Q: The site features a phenylalanine on a short helix, near a loop and several strands. It belongs to a HicB-like antitoxin domain from Secundilactobacillus.

The target sequence is: MQRVVYPAIFDPTAVINHIQVTVPDVPSVKVLGTNNADAVSKASDAIGKALAKTTEVPVPSAPFELTVEAGQSINFIVLDLDEYRESAN

The starting antibody Fv is: VH: EVQLQQSGAELARPGASVKLSCKASGYTFTKLLMQWVKQRPGQGLEWIGAIKPSTGLTRYIQNFKGKATLTADKSSSTAYMQLSSLASEDSAVYYCARNDYYYSPMSMAYWGQGTSVTVSS VL: DIVMTQSPASLSMAIGEKVTIRCITSTDVQGILNWYQQKPGEPPKLLISEFGERAPGVPSRFSSSGYGTDFVFTIENMLSEDVADYYCLQHGSDPLTFGGGTKLEIK

Predicted starting complex, target first:
Amino acid sequence: MQRVVYPAIFDPTAVINHIQVTVPDVPSVKVLGTNNADAVSKASDAIGKALAKTTEVPVPSAPFELTVEAGQSINFIVLDLDEYRESAN
Amino acid sequence: EVQLQQSGAELARPGASVKLSCKASGYTFTKLLMQWVKQRPGQGLEWIGAIKPSTGLTRYIQNFKGKATLTADKSSSTAYMQLSSLASEDSAVYYCARNDYYYSPMSMAYWGQGTSVTVSS
Amino acid sequence: DIVMTQSPASLSMAIGEKVTIRCITSTDVQGILNWYQQKPGEPPKLLISEFGERAPGVPSRFSSSGYGTDFVFTIENMLSEDVADYYCLQHGSDPLTFGGGTKLEIK
Repeated sequence: MQRVVYPAIFDPTAVINHIQVTVPDVPSVKVLGTNNADAVSKASDAIGKALAKTTEVPVPSAPFELTVEAGQSINFIVLDLDEYRESAN
Repeated sequence: EVQLQQSGAELARPGASVKLSCKASGYTFTKLLMQWVKQRPGQGLEWIGAIKPSTGLTRYIQNFKGKATLTADKSSSTAYMQLSSLASEDSAVYYCARNDYYYSPMSMAYWGQGTSVTVSS
Repeated sequence: DIVMTQSPASLSMAIGEKVTIRCITSTDVQGILNWYQQKPGEPPKLLISEFGERAPGVPSRFSSSGYGTDFVFTIENMLSEDVADYYCLQHGSDPLTFGGGTKLEIK
């Protein structure tokens, strides 16, 4: 099991009735959730798919290294990367 | 093997300054934060702050702003903490610590052995 | 600032018994809470990382559960080598904050 944890920026102001999630350490990840749980689930899935074929994963940033604008918050996304490596063929 | 080798014990008078060092080896020094923790005799652990060696970006808790100054020398893979205007409450063991490479952004997986600072009048 | 309440402050247990230590945070820290062990004269050692993940090489008798504000650290089958001070640390909210510690002794 390869567990990875990344900070993600949650922005409820970017798209009406949605929470936009970006992951600075995995820049290809940008998802929209309809609530916090959905946003977390979609972000986790996107990170897993983005990193599934990599052998070396990005070093996660500490929260104070991130630029967080008014209305945004930081949440941590945890996932088992091995689950995505198996399903990615 | 990751190692954090801290400088030796310090004996100082009130009002003086000391500069503690933490020499890192076994990993790429600039990739990971270096964190600092204080422990007074018979007391618990207190987080002081962190530095990102590649950028020099620092974070301190409020109680240590103006008391502690964190720096890093990339060429020697050494982090420093200067404590200024020493007082009796600064007598403690000071640890440097580094996170695990890819498990956690801020967990302290590797620790130095600590540097004892004694402030006596 | 986050208030961290770690209990009990001290605990005496017999070998083979179950140890339970609690850490309560004043603010939701999600799963971003660690547990450290410190033996006399040594630096702290990371036992449990975020989301209850055991650090490499840590025996399975050590575990933690909880999410948000209420966390429990457990040692199944206390051994003499488990005599130490234990600390929780949250870093889900700024600033990073340690619990007050728990001194674990053998009865």

How does the Fv sit?

A: The structures and binding effects here are all computed, not measured. H: and L: mark the antibody's heavy and light chains, target residues have no prefix, and numbering is sequential along each chain. H:Leu33, H:Ala50, H:Leu57, H:Arg59 and H:Met106 surround that phenylalanine, Phe64, while H:Lys52 forms a salt bridge with Glu65. CDR-H3 lies along the loop from Glu56 to Ala62, and the light chain meets strand residues Arg3, Val5, Phe76 and Val78.

Q: By your best estimate, does H:Pro105 to Lys strengthen, weaken or preserve binding?

A: Weakens, by this estimate. This CDR-H3 proline rests on Pro60. Lysine also reaches Val5, Pro7 and Phe76 and hydrogen-bonds to the Val5 backbone, but burying a charge among nonpolar groups may cost more than those contacts return.

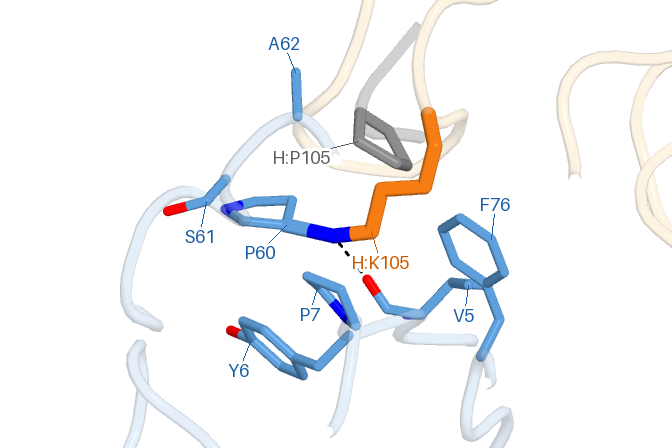
H:Pro105 to Lys near Val5, Pro7, Pro60 and Phe76, with the old side chain gray, the new one orange and target residues blue. Here and below, any dashes link polar atoms that lie close in one sampled model; a bond that most other predictions lack is treated as absent in the text.

Q: Does the H:Pro105 to Ala mutant gain or lose affinity?

A: It gains predicted affinity and becomes the current lead. Alanine trades Pro60 for Ser61 and Ala62, while H:Ser104 picks up Val5 and Phe76, and H:Lys31 meets Val59. Removing the ring probably lets CDR-H3 settle more snugly.

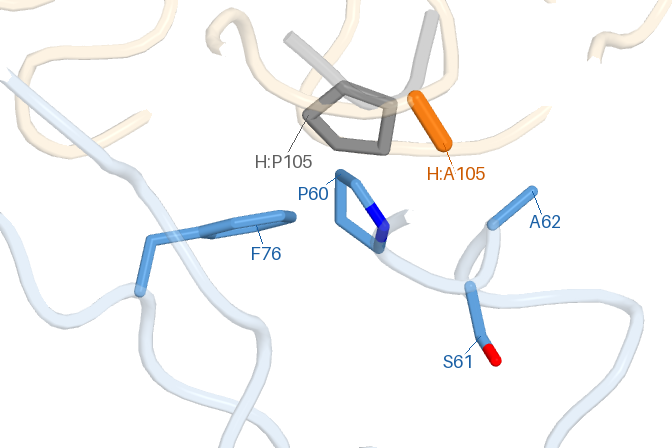
H:Pro105 to Ala beside Pro60, Ser61 and Ala62.

Q: Is H:Leu33 to Pro with H:Leu57 to Asp likely to hurt the interaction?

A: Yes, it likely hurts badly. Both leucines flank Phe64. Proline keeps that contact and adds Glu65, but aspartate lets go of both, and H:Lys52 stops packing against Glu65. An acid beside Glu65 may be repelled, or proline may distort CDR-H1.

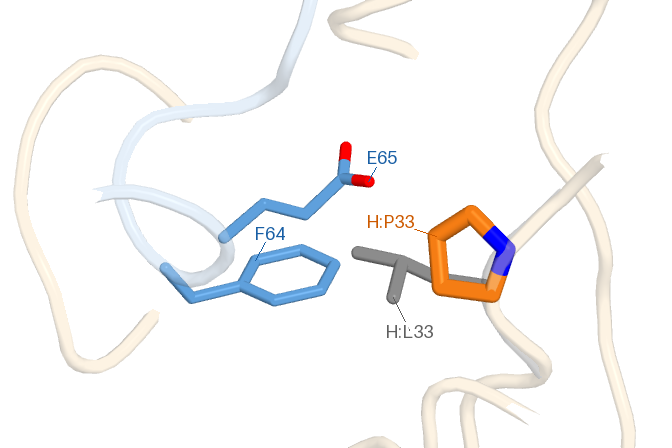
H:Leu33 to Pro near Phe64 and Glu65, with the old binder overlaid on the new pose.

Q: Is the L:Glu53 to Gln mutant going to bind worse?

A: No, about equally in the prediction, so the current lead stays. Both side chains lie against Arg3 from CDR-L2, and a backbone hydrogen bond to Arg3 passes from L:Glu50 to L:Phe51. The charge seems dispensable here.

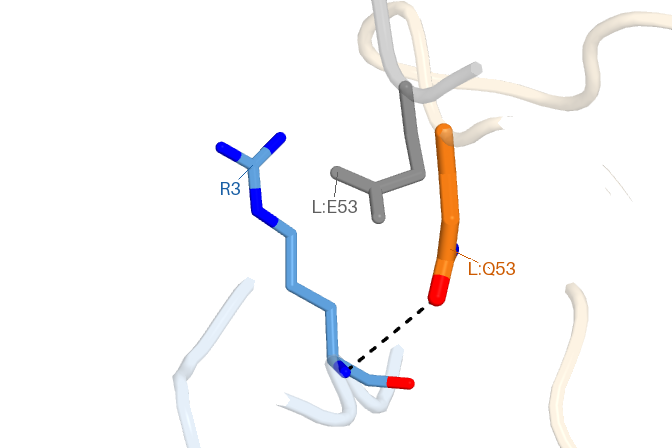
L:Glu53 to Gln beside Arg3.

Q: Characterise the effect of H:Tyr102 to Glu with L:Gly92 to Ser.

A: Neutral: predicted binding is about unaltered, and neither is kept. Tyrosine only brushes the target's first few residues, and glutamate makes a backbone hydrogen bond with Arg3. In CDR-L3, serine grazes Pro63 and Phe76 as glycine does.

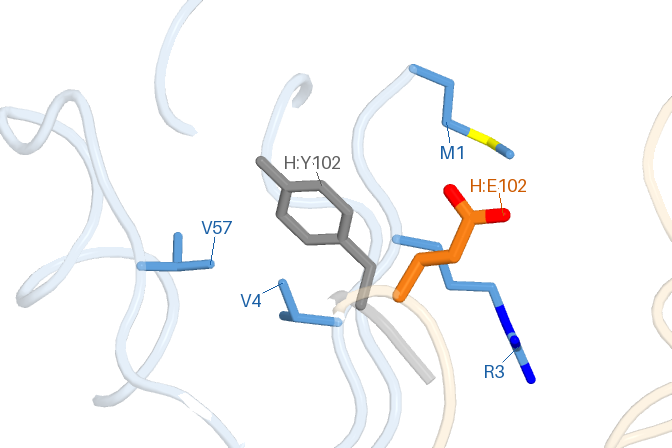
H:Tyr102 to Glu near Met1, Arg3, Val4 and Val57.

Q: What is your estimate for H:Leu57 to Val with H:Tyr103 to Ile?

A: Binding weakens, by this estimate. Leucine covers Phe64 and Glu65, whereas the shorter valine scarcely reaches Phe64. Isoleucine gives up tyrosine's faint contacts with Arg3, Val5 and Pro60. Lost reach at either position could be responsible.

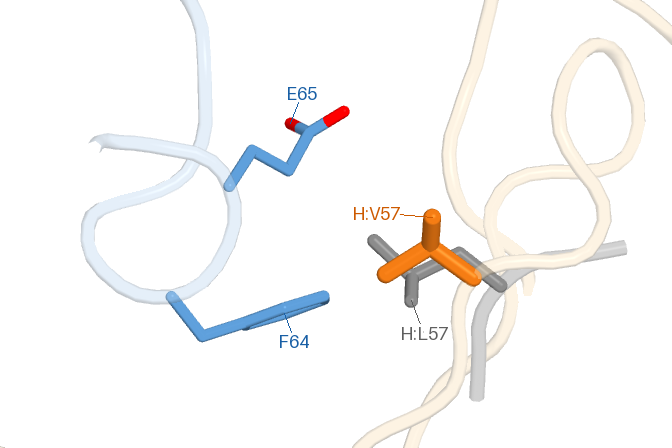
H:Leu57 to Val beside Phe64 and Glu65.

Q: Does L:Gln30 to Leu with L:Phe51 to Gly gain or lose affinity against the current lead?

A: It loses much of its predicted affinity. Leucine still touches Asn75 but cannot make glutamine's hydrogen bond to the Phe76 backbone. Glycine removes the ring covering Phe76 and Val78. Both plausibly loosen the light chain's hold on these strands.

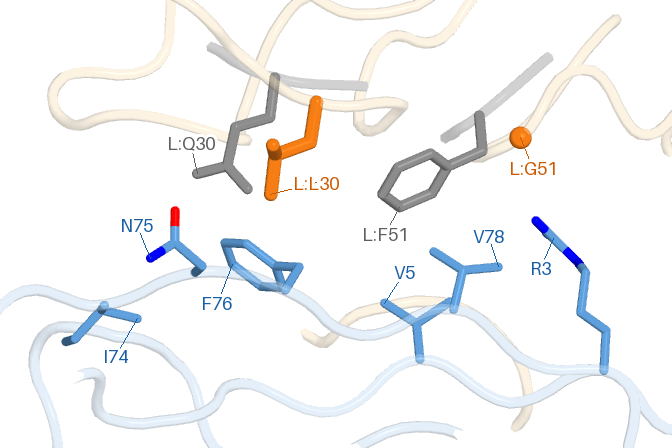
L:Gln30 to Leu and L:Phe51 to Gly near Asn75, Phe76 and Val78.

Q: Would H:Lys52 to Trp with L:Phe51 to Met hurt the interaction?

A: Yes, it likely hurts severely. No reliable pose emerges, so the new contacts are unknown. Tryptophan cannot replace lysine's salt bridge to Glu65, and methionine lacks the ring that meets Phe76 and Val78, but their shares cannot be separated.

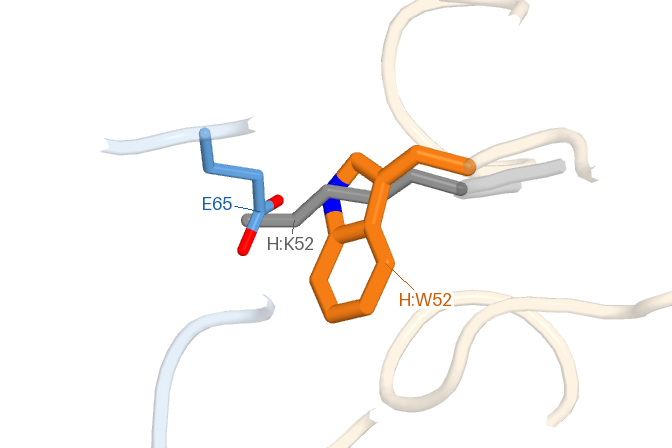
H:Lys52 to Trp, shown with Glu65.

Q: Will the mutant with H:Ala105 to Thr and L:Phe51 to Tyr bind worse?

A: Yes, worse in the prediction. Threonine leaves Ser61 and Ala62 for Val5 and Phe76, and H:Ser104 loses Phe76, which suggests crowding. Tyrosine keeps Val78 and exchanges packing on Phe76 for a hydrogen bond to its backbone. Either could carry the cost.

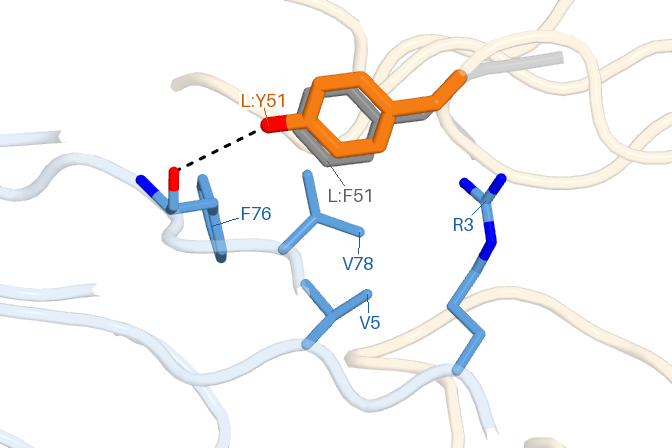
L:Phe51 to Tyr near Val5, Phe76 and Val78.

Q: Characterise H:Leu57 to Ile with H:Ser104 to Ile.

A: Strongly unfavourable: predicted binding suffers greatly. H:Ile57 keeps Phe64 but loses Glu65, and H:Ile104 touches Val5 and Phe76 as serine does. Meanwhile L:Gln30 stops packing against Asn75, and L:Phe51 against Phe76. Extra bulk in CDR-H3 may push the light chain aside.

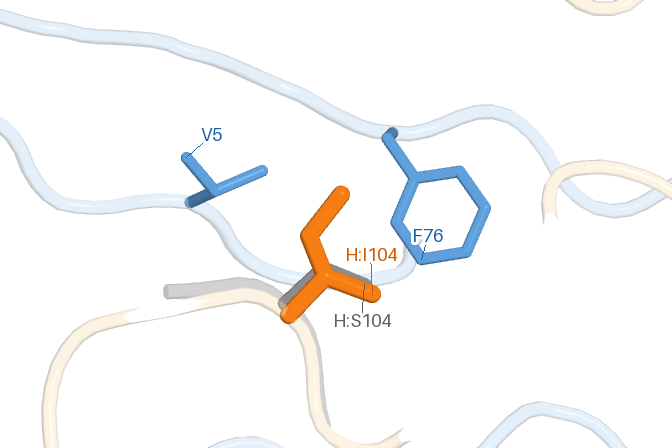
H:Ser104 to Ile beside Val5 and Phe76.

Q: Would you estimate that H:Ala50 to Tyr strengthens, weakens or preserves binding?

A: Weakens, by this estimate. Alanine sits directly against Phe64, while tyrosine only skims it and Glu65. Phe64 gains L:Leu96 but loses H:Leu33 and H:Leu57, so the large ring probably displaces it from its pocket.

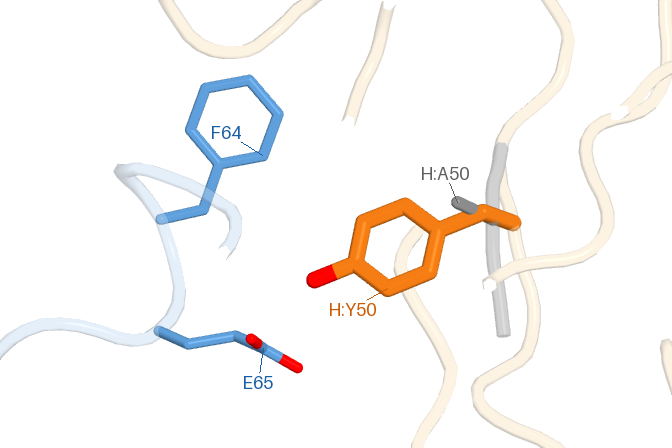
H:Ala50 to Tyr beside Phe64 and Glu65.

Q: Does L:Phe51 to Arg with L:Asp94 to Trp gain or lose affinity?

A: Neither; predicted affinity is roughly conserved, and the current lead stays. Arginine keeps Val78 and hydrogen-bonds to the Phe76 backbone, while tryptophan, like aspartate, hardly meets Phe64. New polar links, L:Gln30 to Asn75 and L:Glu50 to Arg3, may offset the lost ring.

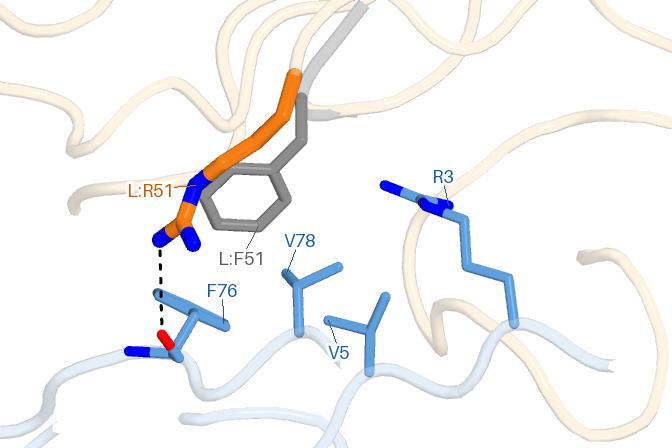
L:Phe51 to Arg near Arg3, Phe76 and Val78.

Q: Is H:Phe29 to Ser with L:Gly52 to Asn likely to hurt?

A: No, it should actually help, and this mutant becomes the current lead. Neither original residue has a lasting target contact; afterwards serine just grazes Val59 and asparagine stays clear. H:Tyr101 shifts from Val59 to Val57, and L:Glu50 gains a salt bridge with Arg3. The benefit looks indirect, and the contacts do not reveal which mutation supplies it.

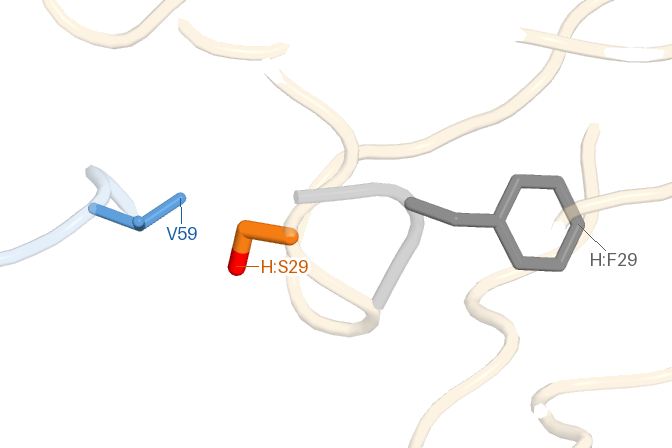
H:Phe29 to Ser near Val59, with the old binder overlaid on the new pose.

Q: Is H:Leu33 to Phe with H:Tyr101 to Pro going to bind worse?

A: No, better in the prediction, and both join the current lead. Phenylalanine extends leucine's Phe64 contact to Ala62 and Glu65. Proline takes up Val59 where tyrosine held Val57, and H:Tyr102 now lies against Val4 and Val57. L:Asp94 also meets Phe64, though L:Glu50 loses Arg3. Broader nonpolar packing may explain the gain, with neither mutation isolated.

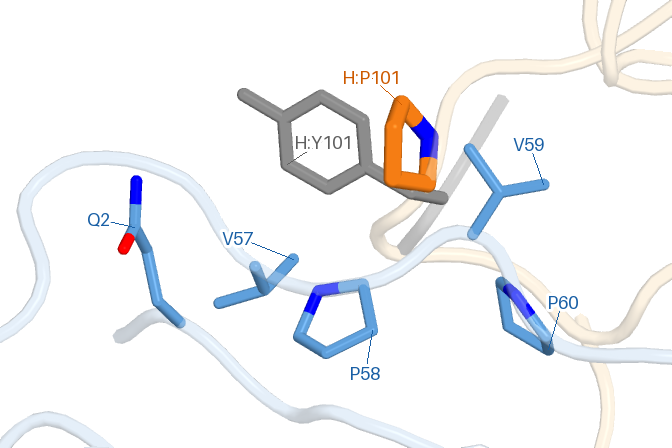
H:Tyr101 to Pro near Val57, Pro58, Val59 and Pro60.

Q: Characterise H:Pro101 to Asp with H:Tyr102 to Glu.

A: Unfavourable: predicted binding suffers. Aspartate keeps only a faint touch on Val59 and its neighbours, and glutamate abandons Gln2, Val4 and Val57, merely brushing Arg3. Acids probably suit these valines poorly. H:Glu102 is tolerated earlier, but there the tyrosine has little packing to lose.

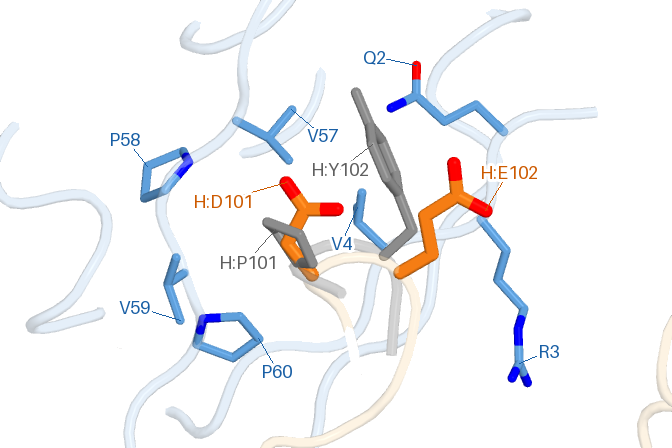
H:Pro101 to Asp and H:Tyr102 to Glu near Arg3, Val4, Val57 and Val59.

Q: Which design is best overall?

A: The one carrying H:Phe29 to Ser, H:Leu33 to Phe, H:Tyr101 to Pro, H:Pro105 to Ala and L:Gly52 to Asn. It is predicted to bind far better than the start, with a confidently modelled interface.

Its sequence is: VH: EVQLQQSGAELARPGASVKLSCKASGYTSTKLFMQWVKQRPGQGLEWIGAIKPSTGLTRYIQNFKGKATLTADKSSSTAYMQLSSLASEDSAVYYCARNDPYYSAMSMAYWGQGTSVTVSS VL: DIVMTQSPASLSMAIGEKVTIRCITSTDVQGILNWYQQKPGEPPKLLISEFNERAPGVPSRFSSSGYGTDFVFTIENMLSEDVADYYCLQHGSDPLTFGGGTKLEIK

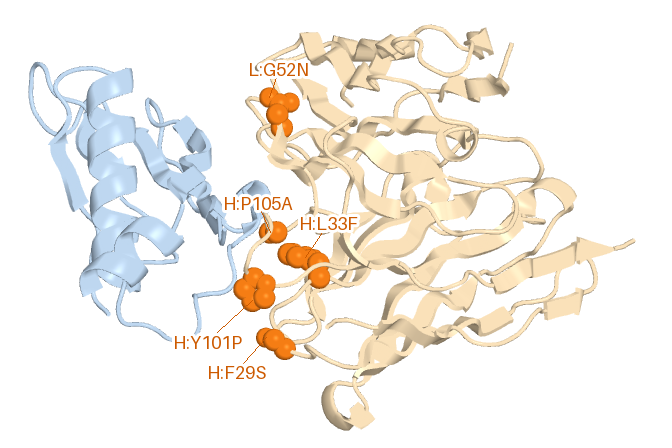
The whole final complex, with the target pale blue, the binder pale orange and side chains that differ from the start as orange spheres.

Q: What does this target want from a binder?

A: The predictions favour a fitted, largely nonpolar pocket for Phe64: an aromatic H:Phe33, with H:Leu57, H:Arg59 and H:Met106 around it, a small H:Ala50, and a positive H:Lys52 for neighbouring Glu65. Every mutant replacing H:Leu57 fares worse, though each carries a second mutation.

In CDR-H3 they favour H:Pro101 and H:Tyr102 against the target's valines, followed by the small H:Ser104 and H:Ala105. On the strands, they favour H-bonding from L:Gln30 to the Phe76 backbone, and a large side chain over Val78, either L:Phe51 or possibly arginine. The charge on L:Glu53 appears optional.

They argue against bulk at H:50 or H:105, and, less certainly because those mutations come in pairs, against bulk at H:104, stripping the side chain from L:51, or placing two acids against the valines.